# Side-chain substitutions in a minibinder against a Thermanaerovibrio GCN5-related N-acetyltransferase

The target is a GCN5-related N-acetyltransferase from Thermanaerovibrio.

Target sequence: MIIADIRPCQAGHVPELERIDSLCGSPAWGRGPFLHHVASDAGGMVLGAFLKGELRGFLAWEMRGEEAWILRLGVHPEFRRLGLASQLICALEVLALSQGCARLCLHVRSWNHPARALYLSMGFRSMGVQEGYYSDGEAGELMTASLPLEVLEDL

Starting binder sequence: MSRRRRRERRRLRREARRIVEEIAREYGDDPEKLLRARVGLRMIERSDDLEEIRAVFRVILELR

Backbone model:
Amino acid sequence: MIIADIRPCQAGHVPELERIDSLCGSPAWGRGPFLHHVASDAGGMVLGAFLKGELRGFLAWEMRGEEAWILRLGVHPEFRRLGLASQLICALEVLALSQGCARLCLHVRSWNHPARALYLSMGFRSMGVQEGYYSDGEAGELMTASLPLEVLEDL
Amino acid sequence: MSRRRRRERRRLRREARRIVEEIAREYGDDPEKLLRARVGLRMIERSDDLEEIRAVFRVILELR
């Protein structure tokens, strides 16, 4: 594991957010949503993982009542399997708990086995598959985790 | 020794909690520093790897 600097992204990071997102295999989110979420100051709605000052991963989220929804999570392919995604999720846990959220929520494409495995390892569980969830017509699997996230037993 | 490593992990977790609470009191209006400290603590709490815990602990110390 490599330890990243996790902090909110700003508008100046949007070009690199789009670049990382375009490398992640899902249809691109686009500039507009990134601009919208970096402009929201309520709790750092786009978290960045920085290595030596360079953005290498991100997590976009929003609060919906007592739920914190992960809308997008991307890690630059050359920096995967270094623990960046789990660090971003832990940072969201910290922020979401501080704002009174009871759970984390997301949808994941059913074919995205690496992301699904990560979420399962962090205590997310499947709540079912929603046909036609994504704008391209693909199914999305709803996954949730209670906060605080569960830790390994015998720790 | 597995028992020794488990004891050391628990010790480092306790010390990390104490230090992060101190950071929160002293730097309460520096939200980025506080976020880094709290994320570090969560990483320590979720890890069973002593070397990983030690590495994160050093990062928390440097935030003071």
């Amino acid at each position: 594991m490599i330890i990243a600097d996790i902090r909110p992204c700003q508008a100046g990071h949007v070009p690199e957010l789009e670049r990382i997102d375009s490398l992640c295999g899902s249809p691109a989110w686009g500039r507009g949503p990134f601009l919208h979420h970096v402009a929201s100051d309520a709790g750092g709605m786009v978290l960045g993982a920085f290595l030596k000052g360079e953005l290498r991963g991100f997590l976009a989220w929003e609060m919906r009542g007592e739920e914190a929804w992960i809308l997008r999570l991307g890690v630059h392919p050359e920096f995967r399997r270094l623990g960046l995604a789990s660090q971003l999720i832990c940072a969201l846990e910290v922020l979401a708990l501080s704002q009174g959220c009871a759970r984390l929520c997301l949808h994941v494409r059913s074919w995205n086995h690496p992301a699904r495995a990560l979420y399962l390892s962090m205590g997310f569980r499947s709540m079912g598959v929603q046909e036609g969830y994504y704008s391209d017509g693909e199914a999305g699997e709803l996954m949730t985790a209670s906060l605080p996230l569960e830790v390994l037993e015998d720790l | 020794m597995s028992r020794r490593r488990r004891r050391e992990r628990r010790r480092l977790r306790r010390e990390a909690r104490r230090i992060v609470e101190e950071i929160a009191r002293e730097y309460g209006d520096d939200p980025e520093k506080l976020l880094r400290a709290r994320v570090g603590l969560r990483m320590i709490e979720r890890s069973d790897d002593l070397e990983e815990i030690r590495a994160v602990f050093r990062v928390i110390l440097e935030l003071r």

All structures and changes in binding described here are computed predictions, not measurements.

## Helix 2 and its surroundings

The first candidate, L35->V, shows reduced predicted binding. In the parent, meaning the best design so far, L35 of binder helix 2 rests against target V94 and L95. Valine touches A91 and V94 but no longer reaches L95, suggesting that this hydrophobic patch needs the longer side chain.

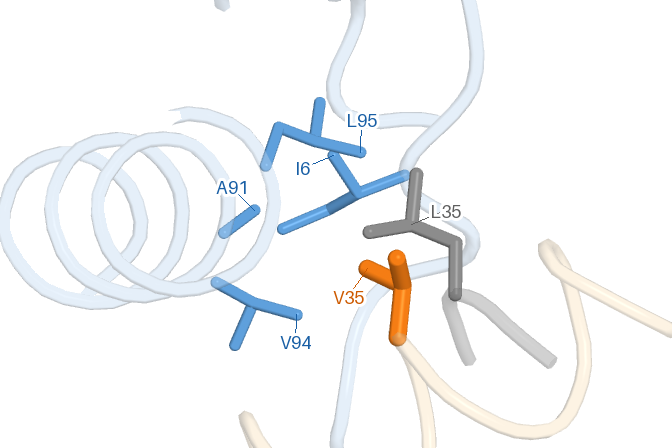
L35->V beside target I6, A91, V94 and L95, with the old side chain gray, the new one orange and target residues blue. These views use one predicted model apiece and draw its polar contacts as dashes; the discussion ignores those that don't recur across predictions.

Benchmarked against the parent, the candidate combining R13->E and E52->K ranks lower for predicted binding. Position 13, in helix 1, has no lasting target contact with either residue, and position 52, in helix 3, keeps touching target M1. The contacts do not explain the loss, and neither charge reversal is tested alone.

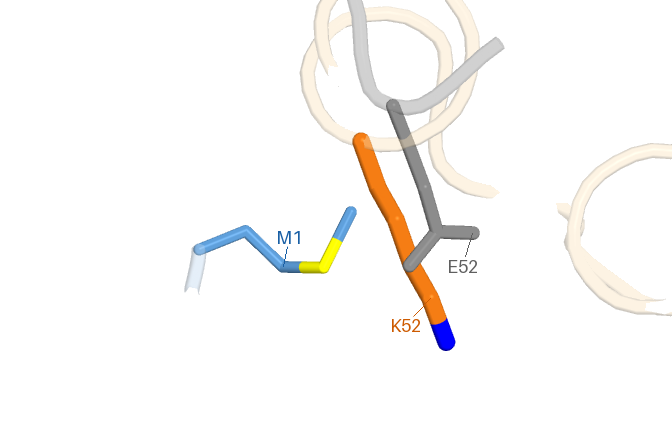
E52->K beside target M1.

Together, V39->P and D48->I are predicted to make a far poorer binder, for which no reliable bound arrangement emerges. In the parent, V39 lies against target A91, while the loop residue D48 only grazes target L152. Proline probably disrupts the middle of helix 2, although its effect cannot be separated from that of the isoleucine.

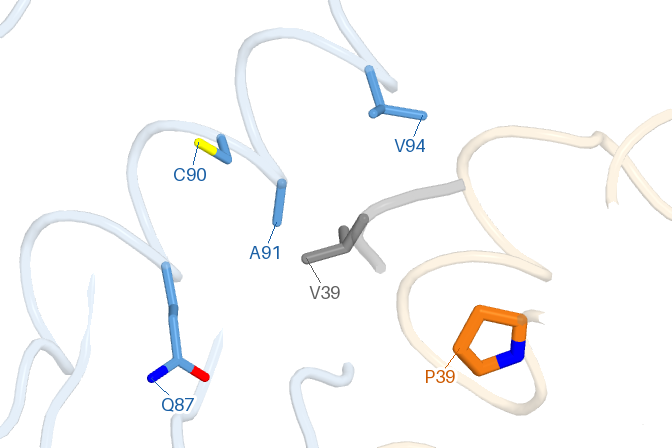
V39->P, laid onto the parent's pose, near target Q87, C90, A91 and V94.

## Position 42 and the neighboring helix

The R42->H substitution sharply decreases predicted affinity and leaves the binder's placement uncertain. Binder R42, in helix 2, lies against target C90 and E93, forms a salt bridge with E93 and donates a hydrogen bond to the backbone of L149. Histidine, shorter and mostly neutral, is unlikely to reproduce these interactions.

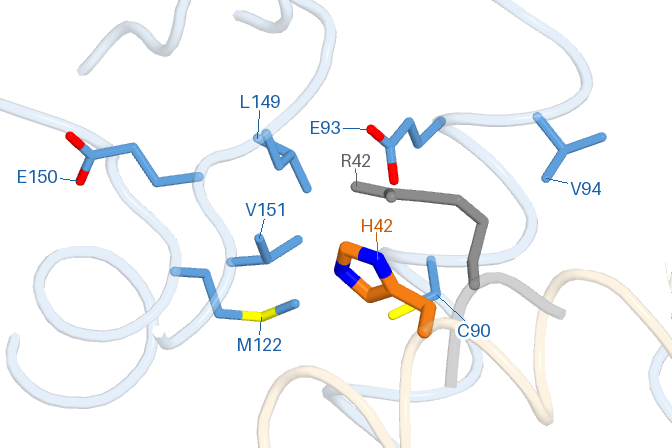
R42->H among target C90, E93, V94, M122 and L149 to V151.

Judged against the parent, A55->T confers essentially no change in predicted binding. Alanine and threonine alike only brush target I3 from helix 3, consistent with a peripheral position. The parent is retained.

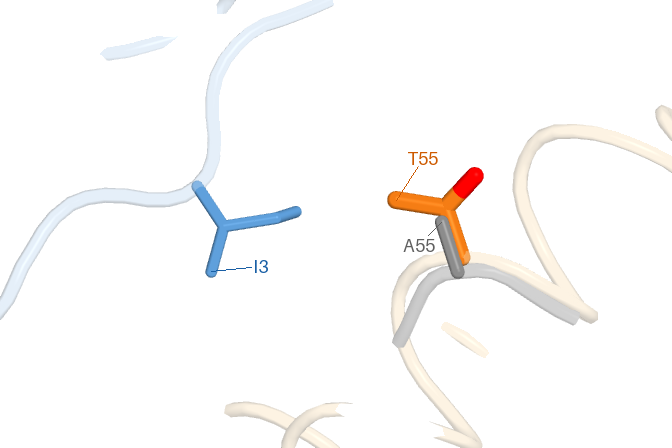
A55->T beside target I3.

The R42->Q candidate shows greatly reduced predicted binding. Glutamine keeps the contact with target C90 but loses both the E93 salt bridge and the hydrogen bond to L149. Taken with the histidine result, this suggests that polarity is insufficient and that the site depends on arginine's reach and positive charge.

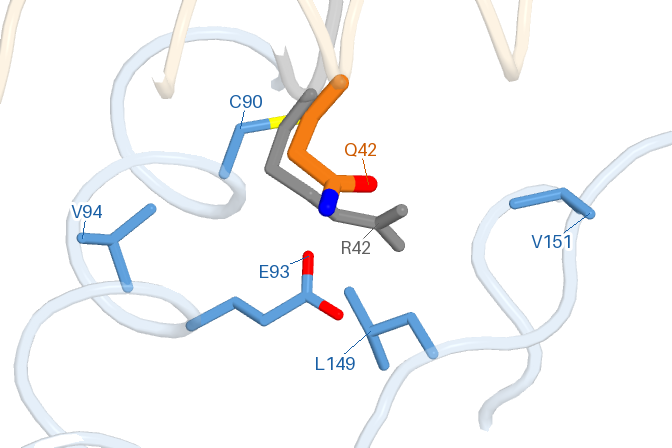
R42->Q near target C90, E93, V94, L149 and V151.

## The surface around target D5 and V94

Compared with the parent, the candidate carrying R10->F and R36->H ranks lower for predicted binding. F10, in helix 1, settles against target L155, which the arginine scarcely reached. In helix 2, R36 had both a close contact and a salt bridge with target D5, whereas histidine merely skims A4 and D5. Poorer coverage of this target strand may be responsible, but the two substitutions are confounded.

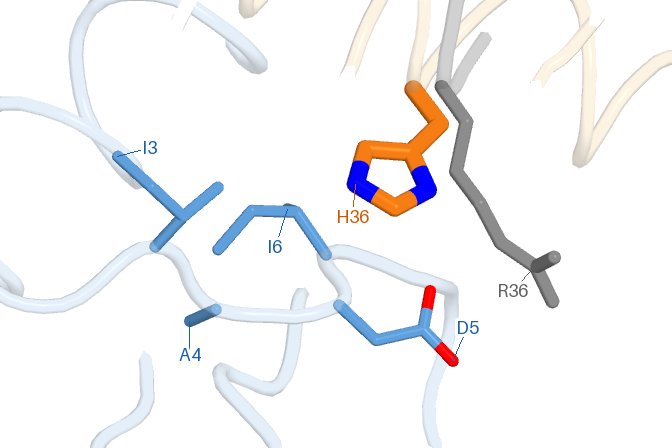
R36->H beside target I3, A4, D5 and I6.

R36->M is predicted to yield a better binder. Methionine gives up the salt bridge but stays against target D5 and also reaches I6. A flexible, nonpolar chain therefore seems more useful here than a charge pair, and loss of the bridge is unlikely by itself to account for the histidine candidate's result. This design becomes the parent.

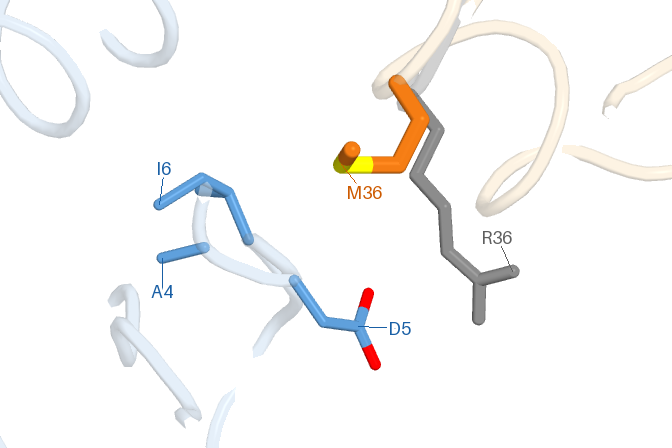
R36->M beside target A4, D5 and I6.

Introducing L35->F with R38->Y greatly decreases predicted affinity. Binder F35 keeps leucine's contacts in this parent, target A91, V94 and L95, and adds I6, while Y38 touches V94 as arginine did. Elsewhere, some contacts form, but binder M36 loses target D5 and binder V39 loses target C90. Two rings on the same face may push helix 2 out of place, though the contacts alone do not explain so large a decline.

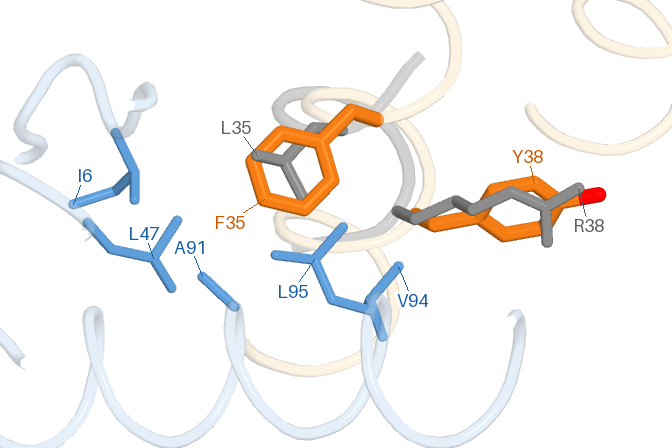
L35->F and R38->Y near target I6, L47, A91, V94 and L95.

## The end of helix 2 and the target's terminal segments

Relative to the parent, R38->E with E45->R confers improved predicted binding. Position 38 still touches target V94. E45 made only glancing contact with target V151 to E153, whereas R45 lies along V151, forms a backbone-to-backbone hydrogen bond with L152 and makes a salt bridge with E153. A positive charge plausibly suits this acidic tail, but neither substitution is isolated. The gain comes even though binder R42 loses its hydrogen bond to target L149, so that bond appears dispensable. Both substitutions join M36 in the new parent.

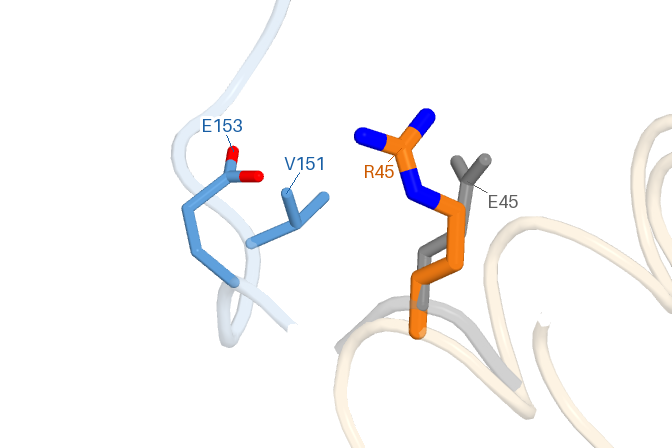
E45->R beside target V151 and E153.

The R46->M candidate shows reduced predicted binding. Binder R46 touches target M122 and donates a hydrogen bond to the backbone of E150. Methionine contacts C90, M122 and V151, but its side chain cannot donate that bond, and further along the helix binder L35 and M36 lose target L95 and I6, respectively. Nonpolar contact apparently does not replace the polar anchor.

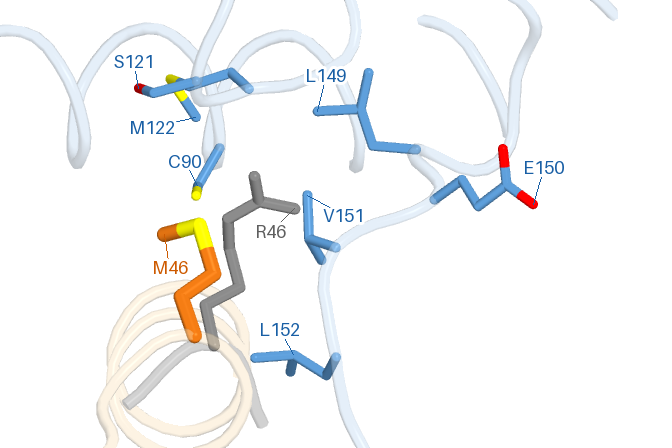
R46->M among target C90, S121, M122 and L149 to L152.

Benchmarked against the same parent, M43->V with R46->M ranks far lower for predicted binding. Binder M43 spans target M1 and Q87, but valine reaches only M1, and M46 now rests on target L149 alone. Binder E32, L35 and M36 also lose contacts. Since the decline exceeds that of R46->M by itself, shortening position 43 probably carries its own cost, at least in this background.

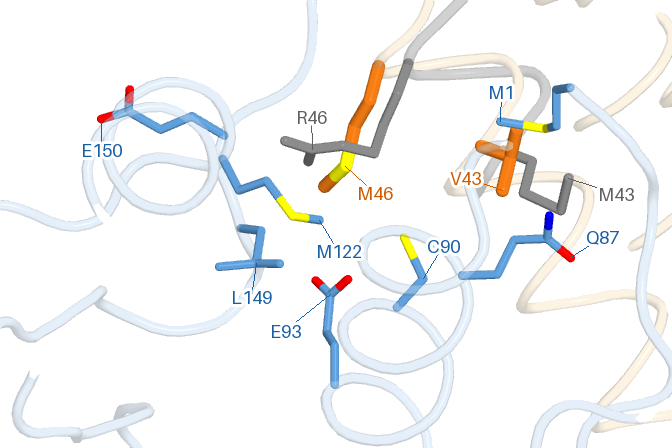
M43->V and R46->M near target M1, Q87, C90, E93, M122, L149 and E150.

E52->D is predicted to leave binding about the same. Aspartate preserves both the negative charge and the contact with target M1, so the extra length of glutamate seems unimportant. The substitution is not carried forward.

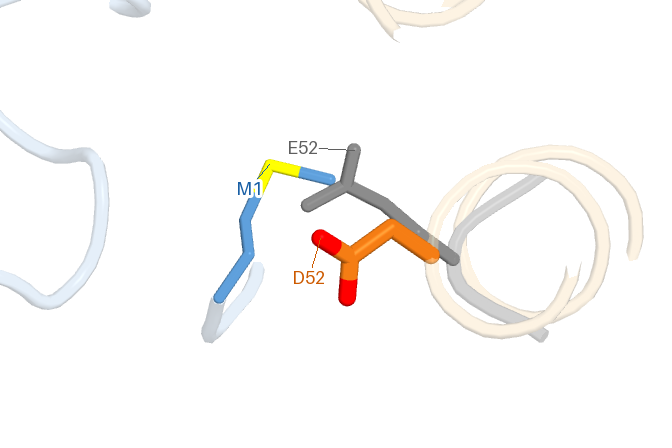
E52->D beside target M1.

The R46->S substitution strongly decreases predicted affinity. Serine loses arginine's contact with target M122 and its hydrogen bond to the E150 backbone, remaining at the very edge of E150 to L152. Methionine, which is long but donates no such bond, costs less, so both length and hydrogen bonding appear to matter.

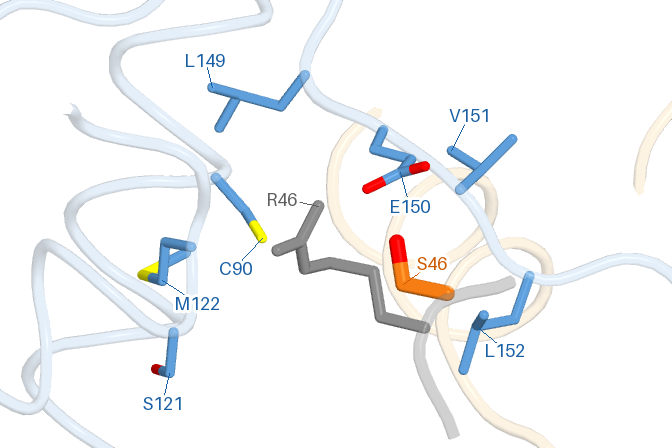
R46->S among target C90, S121, M122 and L149 to L152.

## Position 39 and helix 3

Judged against the parent, V39->T confers improved predicted binding. Threonine has nearly the shape of valine and keeps its contacts with target C90 and A91. Nearby, binder M43 gains target C90 while binder R42 loses target V94. No hydrogen bond to the target appears for the new hydroxyl, so the reason for the gain is unclear, although a small adjustment in fit is possible. T39 is carried into the new parent.

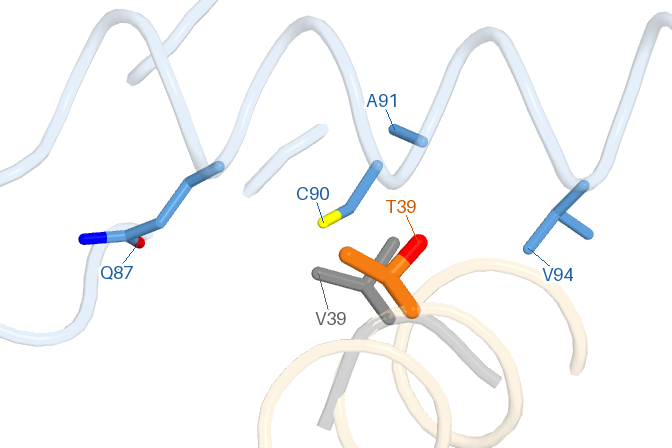
V39->T near target Q87, C90, A91 and V94.

In this background, the E52->D candidate shows essentially unchanged predicted binding. Aspartate keeps the contact with target M1 and adds a hydrogen bond to its backbone. A bond to a probably mobile chain end may be worth little, and the parent keeps E52.

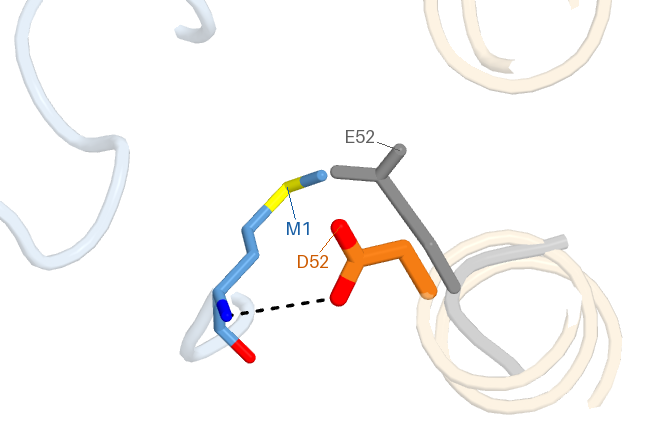
E52->D in the T39 background, beside target M1.

Compared with the parent, A55->L ranks about equally for predicted binding and is not adopted. Leucine makes full contact with target I3, which alanine hardly reaches. Binder V56 and V59 already lie against I3, which may leave little to gain.

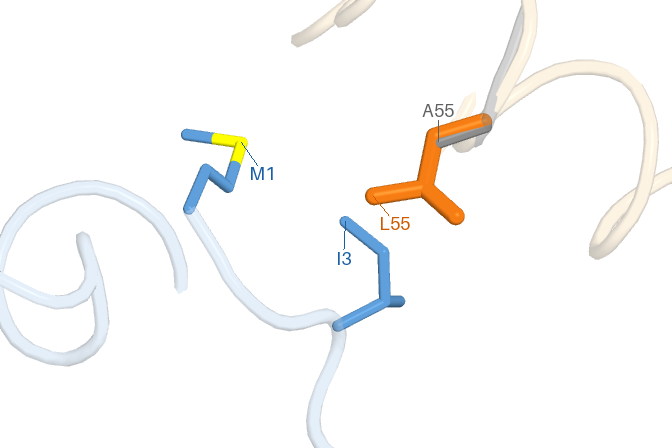
A55->L beside target M1 and I3.

## The interface as a whole

The best design carries R36->M, R38->E, V39->T and E45->R, all in helix 2. It is predicted to bind far better than the starting design, and its interface is modelled with confidence.

Final binder sequence: MSRRRRRERRRLRREARRIVEEIAREYGDDPEKLLMAETGLRMIRRSDDLEEIRAVFRVILELR

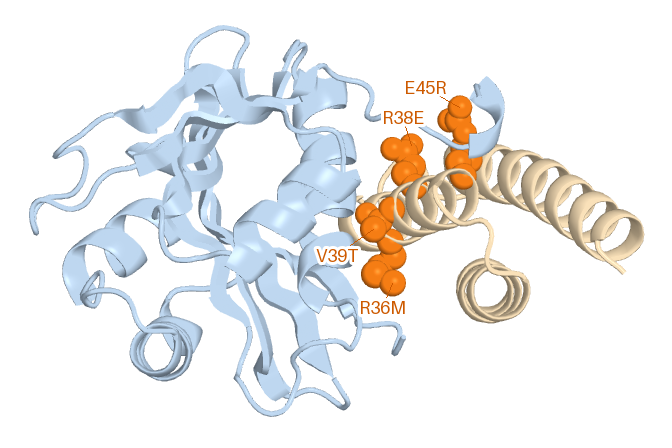
The final complex, with the target pale blue, the binder pale orange and side chains that differ from the start shown as orange spheres.

The predictions favor a binder whose helix 2 carries most of the interface. At one end, they favor leucine at position 35 against target A91, V94 and L95, and a flexible nonpolar residue, methionine, at 36 against target D5 and I6. In the middle, threonine is preferred to valine at 39 over target C90 and A91, and methionine's length seems useful at 43, reaching target M1, Q87 and C90.

Toward the other end, the predictions favor arginines. Binder R42 pairs with target E93, and binder R46 touches target M122 while hydrogen bonding to the backbones of S121 and E150. R45, supported only in combination with E38, follows target V151 and L152, although its salt bridge to E153 does not persist in the final model. Helix 3 covers target M1 and I3, and tolerates either acidic residue at 52 and alanine, threonine or leucine at 55.

The clearest changes to avoid are shortening L35 and replacing R42 or R46 with shorter, uncharged residues. On the evidence of paired substitutions only, the predictions also disfavor proline at 39, valine at 43, histidine at 36, aromatic rings at both 35 and 38, and joint charge reversal at 13 and 52.